# Mutating a minibinder against a DUF6924 domain-containing protein

Our target is a DUF6924 domain-containing protein from Micromonosporaceae.

Target sequence: MDDGIWDQDSDASLVIRTDFSRSQEWEEIQVAIAEPQTKEGFTAFVAFVDDRAFENITPPQLVEMVPADSDHAVAFLVDEETLTHPDRPILVVNLDDEDDEDDEDEDDEDDDEQGQGPQYSATFRVVPSEMWSVQNNLTIANMDWEDFAENVDGDGIFRGFK

Starting binder: PSEQERLREFVELQMRRMDERIAELRAAGGDSSAYYQAKVRRAQRARAELEELAAQIESGDYDKEAILDVLRRRRAGLALDGELERLQ

Co-folded model of the target and the binder:
């Protein structure tokens, strides 16, 4: 794996291609992600990664490869679901994991019995037209992961705040 | 107000919003938590960029479109009241 992709400006989040069977859709999603949104013209600040070394990479595999000195809060995966679903839901991966604090005295991996498991700390999906909001607000720490993860629709896709 | 004054006021408003967020993050655990320390660092980096933009505007020697490009691309989450559109 080429980990030099993490040496870029930490404010530019990576959008990583993982499905290499749908080239036209990959070209189209890049345009959709880059489109200015709202009257203000907001855009997601991203760098696209089109490298077959990342074919079929999963969120846990991606998280394991992030350099220890990286300051990225979030990454985006474009997978088969993104390229085949009509709403083009991009997979959002949390790189800002709270677990760093919890290991010292909490050895109970079953804390999800209390209903507050880290399900929202792993992933959710976002439509291209709302990616600017997720990318900008998480990258500058203006909002928290939970602000987005708790506001996905019933299908797990964030389509904006109500 | 002049274009320069409006741009300065907008950037200064974003800096105040970032200061409030940094204070919130520090109160939540910024000195004792690697998780919150990372968030404070990211918020401080955003604030420092705004401060640099403010200094450029204050000098009177600035490129409006370059400043707007930064605000559209990197600081969009801070511009929630439509004032950025009016500056364009």

All the structures and binding effects we discuss are computed predictions, not measurements.

## R73K

The R73K variant brings no predicted gain and no loss, so the starting binder remains our template, the best design so far. At this position in the binder's third helix, lysine does what arginine does: it rests against target F45 and makes a backbone hydrogen bond to N136.

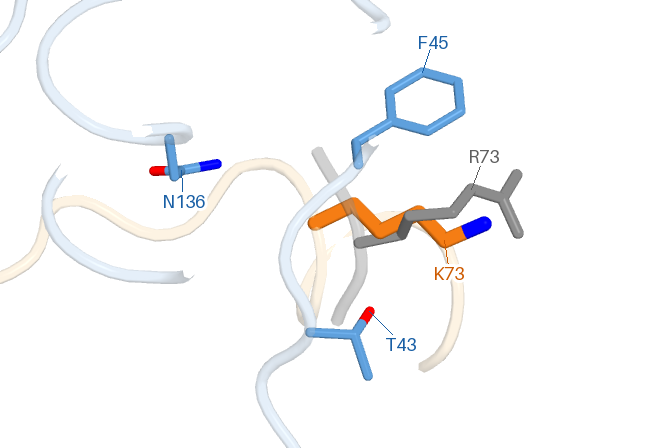
R73K beside target T43, F45 and N136, with the old side chain gray, the new one orange and target residues blue. Dashes in these pictures mark polar contacts in a single prediction; the text counts only contacts that most of the models share.

## Q37R

Set against the template, Q37R is predicted to be an equivalent binder, and we leave it behind. Neither side chain at this second-helix position keeps steady contact with the target, so the added charge has no lasting partner.

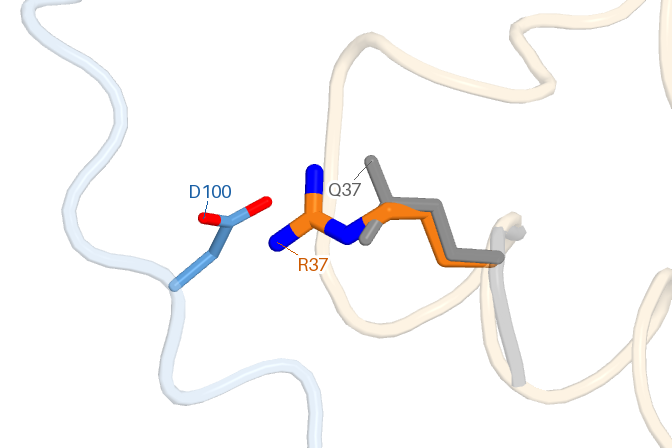
Q37R, shown with target D100.

## R72P

Swap in R72P and the binder ends up weaker in the prediction, so arginine stays. In the third helix, R72 forms a backbone-to-backbone hydrogen bond with target T43. Proline leans on target F42 instead, and binder Q88 loses its bond to the backbone of target E40. Proline has no amide hydrogen to donate and often distorts helices, which may explain the cost.

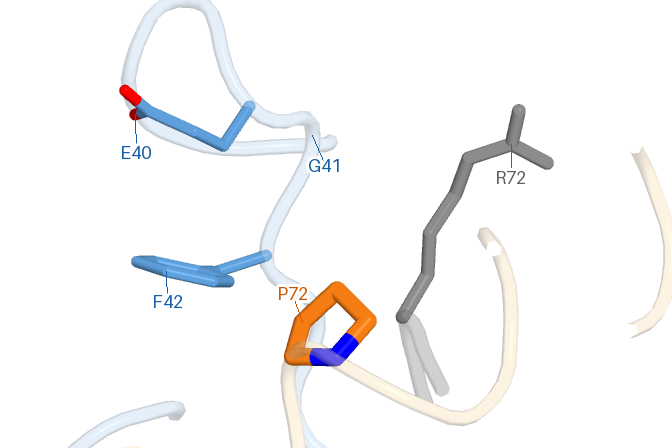
R72P, shown with target E40, G41 and F42.

## A46F

Taken alone, A46F is expected to bind less tightly than the template, and we discard it. Both alanine and phenylalanine sit against target I140 from the second helix, and binder R74 even gains contact with target D11. The contacts don't explain the decline, though the ring may be too bulky here.

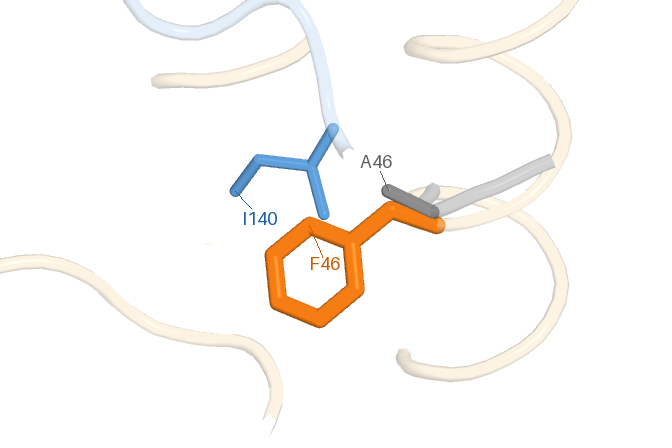
A46F, shown with target I140.

## L25M

The L25M variant is a draw in predicted binding, and we keep leucine. This first-helix residue only grazes target A141, whereas methionine settles against it, and binder R74 again reaches target D11. Extra contact does not necessarily make a better design.

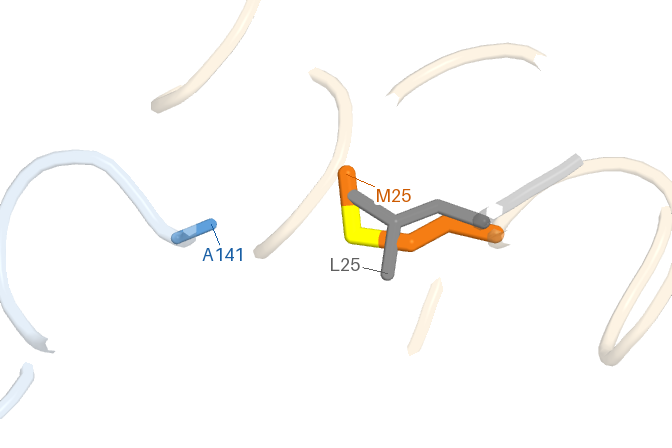
L25M, shown with target A141.

## M18F

Compared with the template, M18F is a weaker binder in the model, so it goes no further. Also in the first helix, methionine just brushes target I140. Phenylalanine makes fuller contact, but binder R21 loses its hydrogen bond to the backbone of target N142. The ring may be gaining its contact at that neighbor's expense.

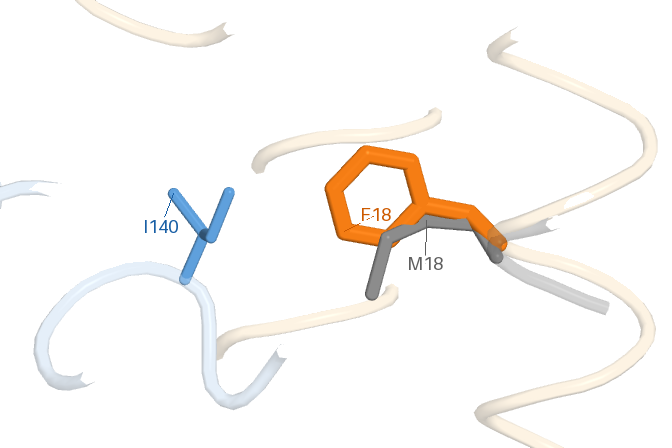
M18F, shown with target I140.

## R45Q

Put in R45Q and predicted binding weakens, so we keep arginine. From the second helix, R45 forms salt bridges with target D11 and D71. Glutamine, shorter and neutral, hardly reaches D71. These acidic residues seem to need a positive partner.

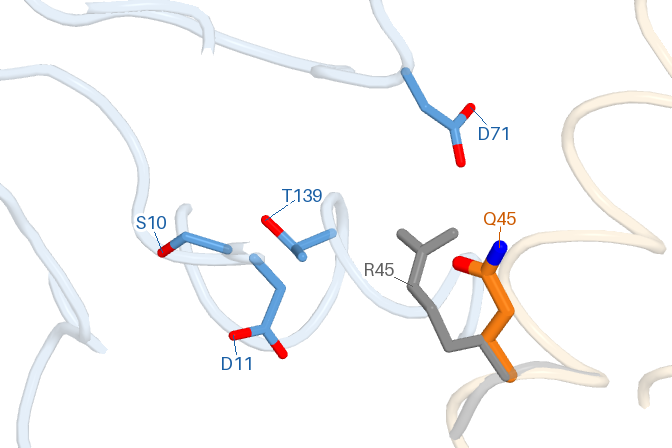
R45Q, shown with target S10, D11, D71 and T139.

## R21E

On its own, R21E is expected to bind far less tightly, and we reject it. In the first helix, R21 lies against target A141 and N142, hydrogen-bonds to their backbones and forms a salt bridge with D144. With glutamate, the binder cannot be placed reliably, so we have no new contacts to read. Most likely, the mutation both removes a hydrogen-bond donor and turns attraction to D144 into repulsion.

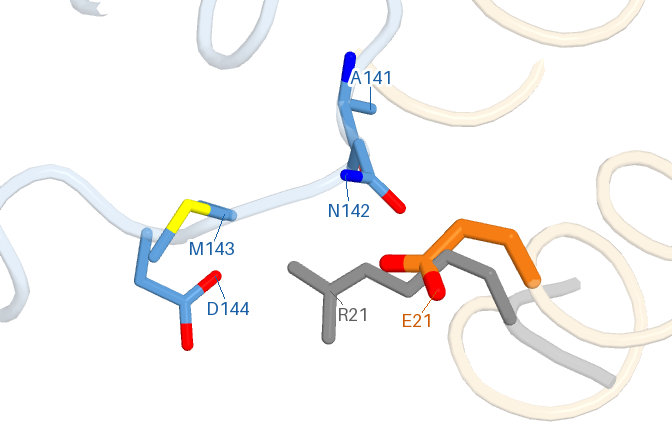
R21E, shown with target A141, N142, M143 and D144.

## E85K

The E85K variant neither gains nor loses in the prediction, and the template stands. In the fourth helix, E85 forms a salt bridge with target K39 but also sits near the like charge of target E40. Lysine holds no steady contact, and binder L84 comes away from E40. Perhaps the lost attraction and the relieved repulsion cancel.

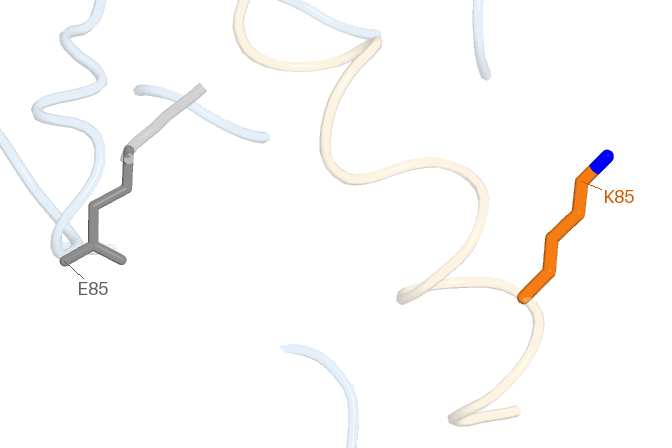
E85K, with the old binder overlaid on the new pose and no target residue close enough to draw.

## A76G

Set against the template, A76G is a stronger predicted binder, and it becomes our new template. In the loop after the third helix, alanine touches target F42, W132 and N136. Glycine gives up that packing and makes a backbone hydrogen bond to N136. Without a side chain, the loop can plausibly approach more closely or adopt a better shape for bonding.

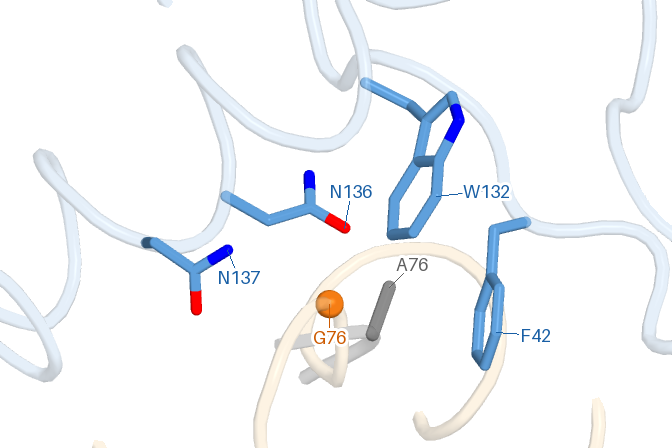
A76G, shown with target F42, W132, N136 and N137.

## R75L

Add R75L and the binder is predicted to bind just like the A76G template, so we pass it over. In the same loop, arginine only skims target N136 and I140. Leucine skims these and F42, while binder R74 loses its salt bridge to target D9. Neither side chain at position 75 gets much grip.

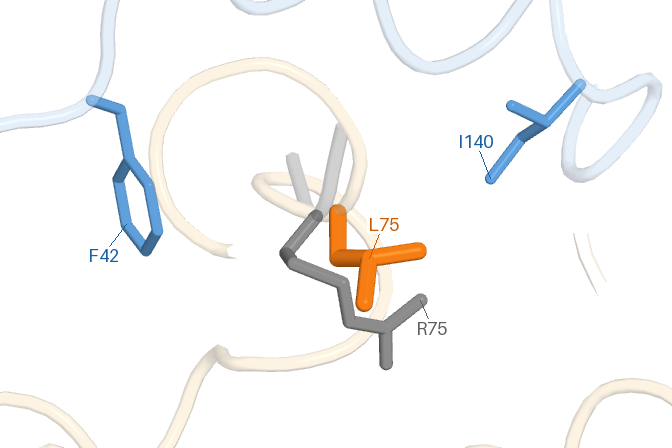
R75L, shown with target F42 and I140.

## S32R

Taken alone, S32R is expected to bind as tightly as the template, and serine stays. Neither residue in this binder loop makes steady target contact. Even against so acidic a target, positive charge seems to need a specific partner.

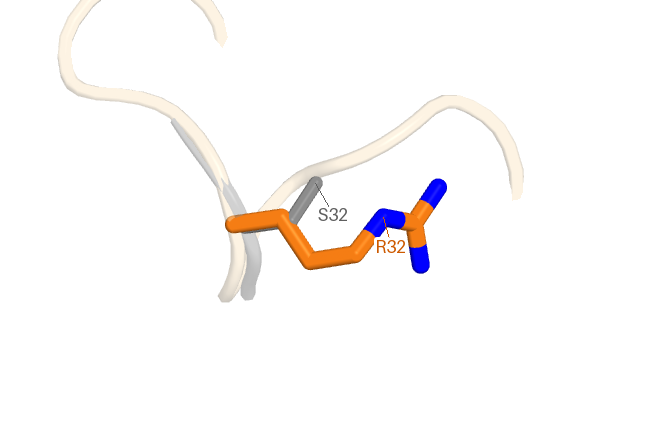
S32R, with no target residue close enough to draw.

## A46E

The A46E variant is one to drop, with far worse predicted binding. Glutamate still touches target I140, but binder L78 loses that contact, and binder R74 loses both its salt bridge to target D9 and its packing against F45. Like phenylalanine, glutamate may crowd this spot. It also puts a negative charge against a hydrophobic side chain on an acidic target, which could explain the larger penalty.

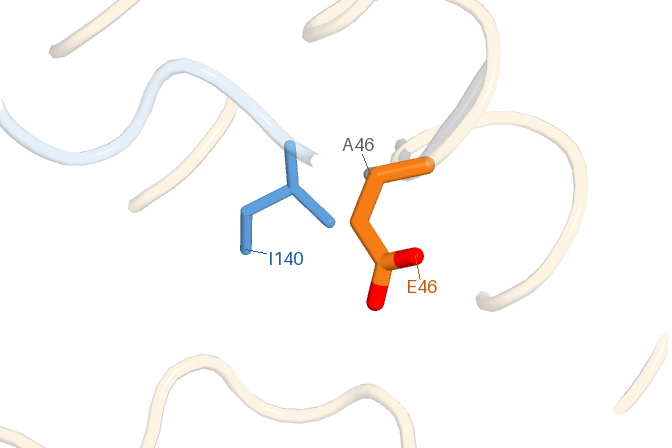
A46E, shown with target I140.

## R75T

Compared with the template, R75T is a stronger binder in the model, so we carry it forward alongside A76G. Where arginine brushes target N136 and I140, threonine brushes F42 and N136. The gains appear elsewhere, as backbone hydrogen bonds from binder G77 to target N142 and from binder L84 and E85 to target E40. Leucine also removes the charge without helping, so threonine's small, branched, polar side chain may be what settles the loop.

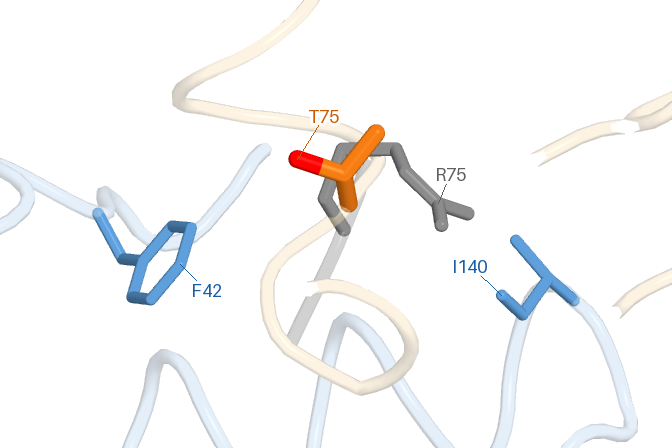
R75T, shown with target F42 and I140.

## A79L

Swap in A79L and we get a weaker predicted binder, so alanine stays. Either side chain at this loop position rests on target F42. With leucine, binder Y35 gains contact with target D97 and binder R72 bonds to the backbone of target E40, but binder L84, E85 and Q88 all lose their hydrogen bonds to E40. The extra bulk probably displaces the binder's tail.

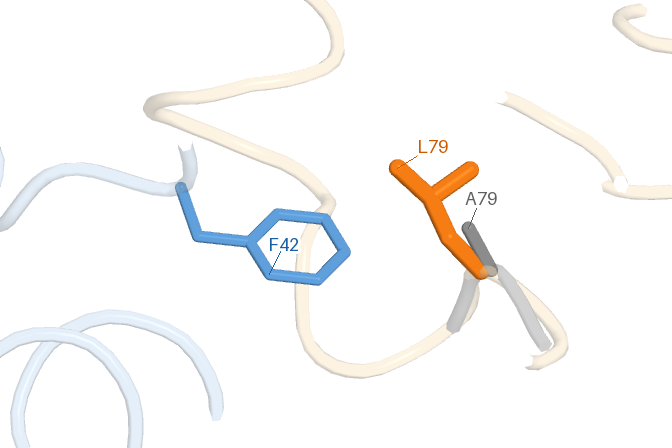
A79L, shown with target F42.

## Y35R

By itself, Y35R is expected to bind about as tightly as the template, and we don't adopt it. In the second helix, tyrosine lies against target D96 and E98, while arginine forms a salt bridge with E146 instead. It looks like an even trade.

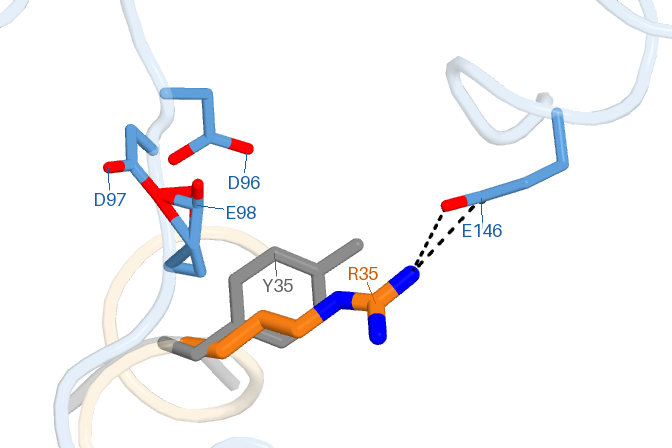
Y35R, shown with target D96, D97, E98 and E146.

## R42K

The R42K variant shows no predicted gain or loss, leaving the template unchanged. Lysine at this second-helix position preserves the salt bridges to target D71 and D96 and the contact with A73. It lacks arginine's hydrogen bond to the D71 backbone, which suggests that charge matters more here.

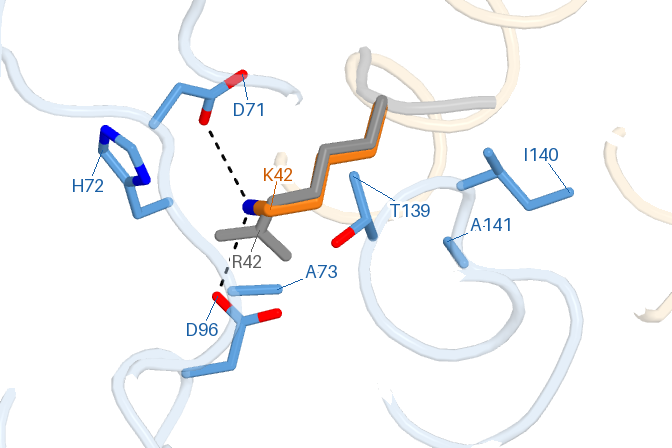
R42K, shown with target D71, H72, A73, D96, T139, I140 and A141.

## R73L

Set against the template, R73L is an equivalent predicted binder, and we retain arginine. Leucine keeps the contact with target F45 and the backbone hydrogen bond to N136, and also touches T43. Since arginine, lysine and leucine all serve, this position probably contributes through its backbone and hydrocarbon portion.

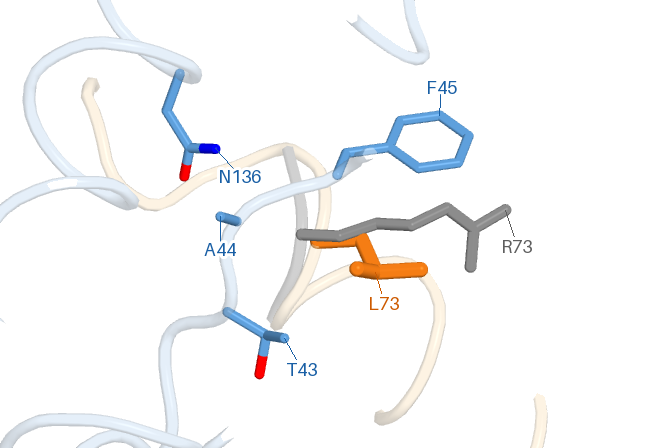
R73L, shown with target T43, A44, F45 and N136.

## What this target wants from a binder

Our best design is R75T/A76G. It has a confidently modelled interface and is predicted to bind far better than the starting binder.

Final binder: PSEQERLREFVELQMRRMDERIAELRAAGGDSSAYYQAKVRRAQRARAELEELAAQIESGDYDKEAILDVLRRRTGGLALDGELERLQ

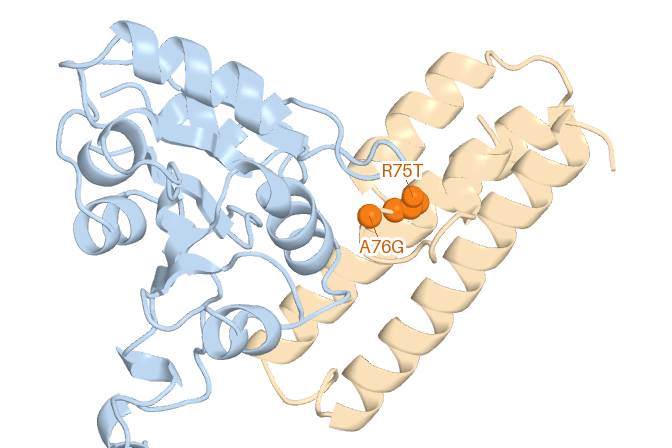
The final complex, with the target pale blue, the binder pale orange and side chains that differ from the start as orange spheres.

The predictions favor positive side chains with definite acidic partners. Keep binder R21 facing target D144 and the backbone of A141 and N142, and binder R45 between target D11 and D71. Position 42 takes arginine or lysine to meet target D71 and D96. Binder K39, R41 and R74 also form salt bridges in the final model, though we have not varied them.

Backbone hydrogen bonds carry much of the rest: binder R72 to target T43, binder R73 and G76 to N136, binder G77 to N142, and the binder's tail to E40. Here the predictions favor threonine at 75, glycine at 76 and alanine at 79, against target F42. They also favor a small alanine at 46, against target I140. Position 73 accepts charged or hydrophobic side chains against target F45, and position 35 accepts tyrosine or arginine.

They argue against acidic residues at binder positions 21 and 46, losing the charge at 45, proline at 72, and extra bulk at 18, 46 or 79. Adding positive charge where it has no steady partner, as at 32 or 37, brings no predicted benefit.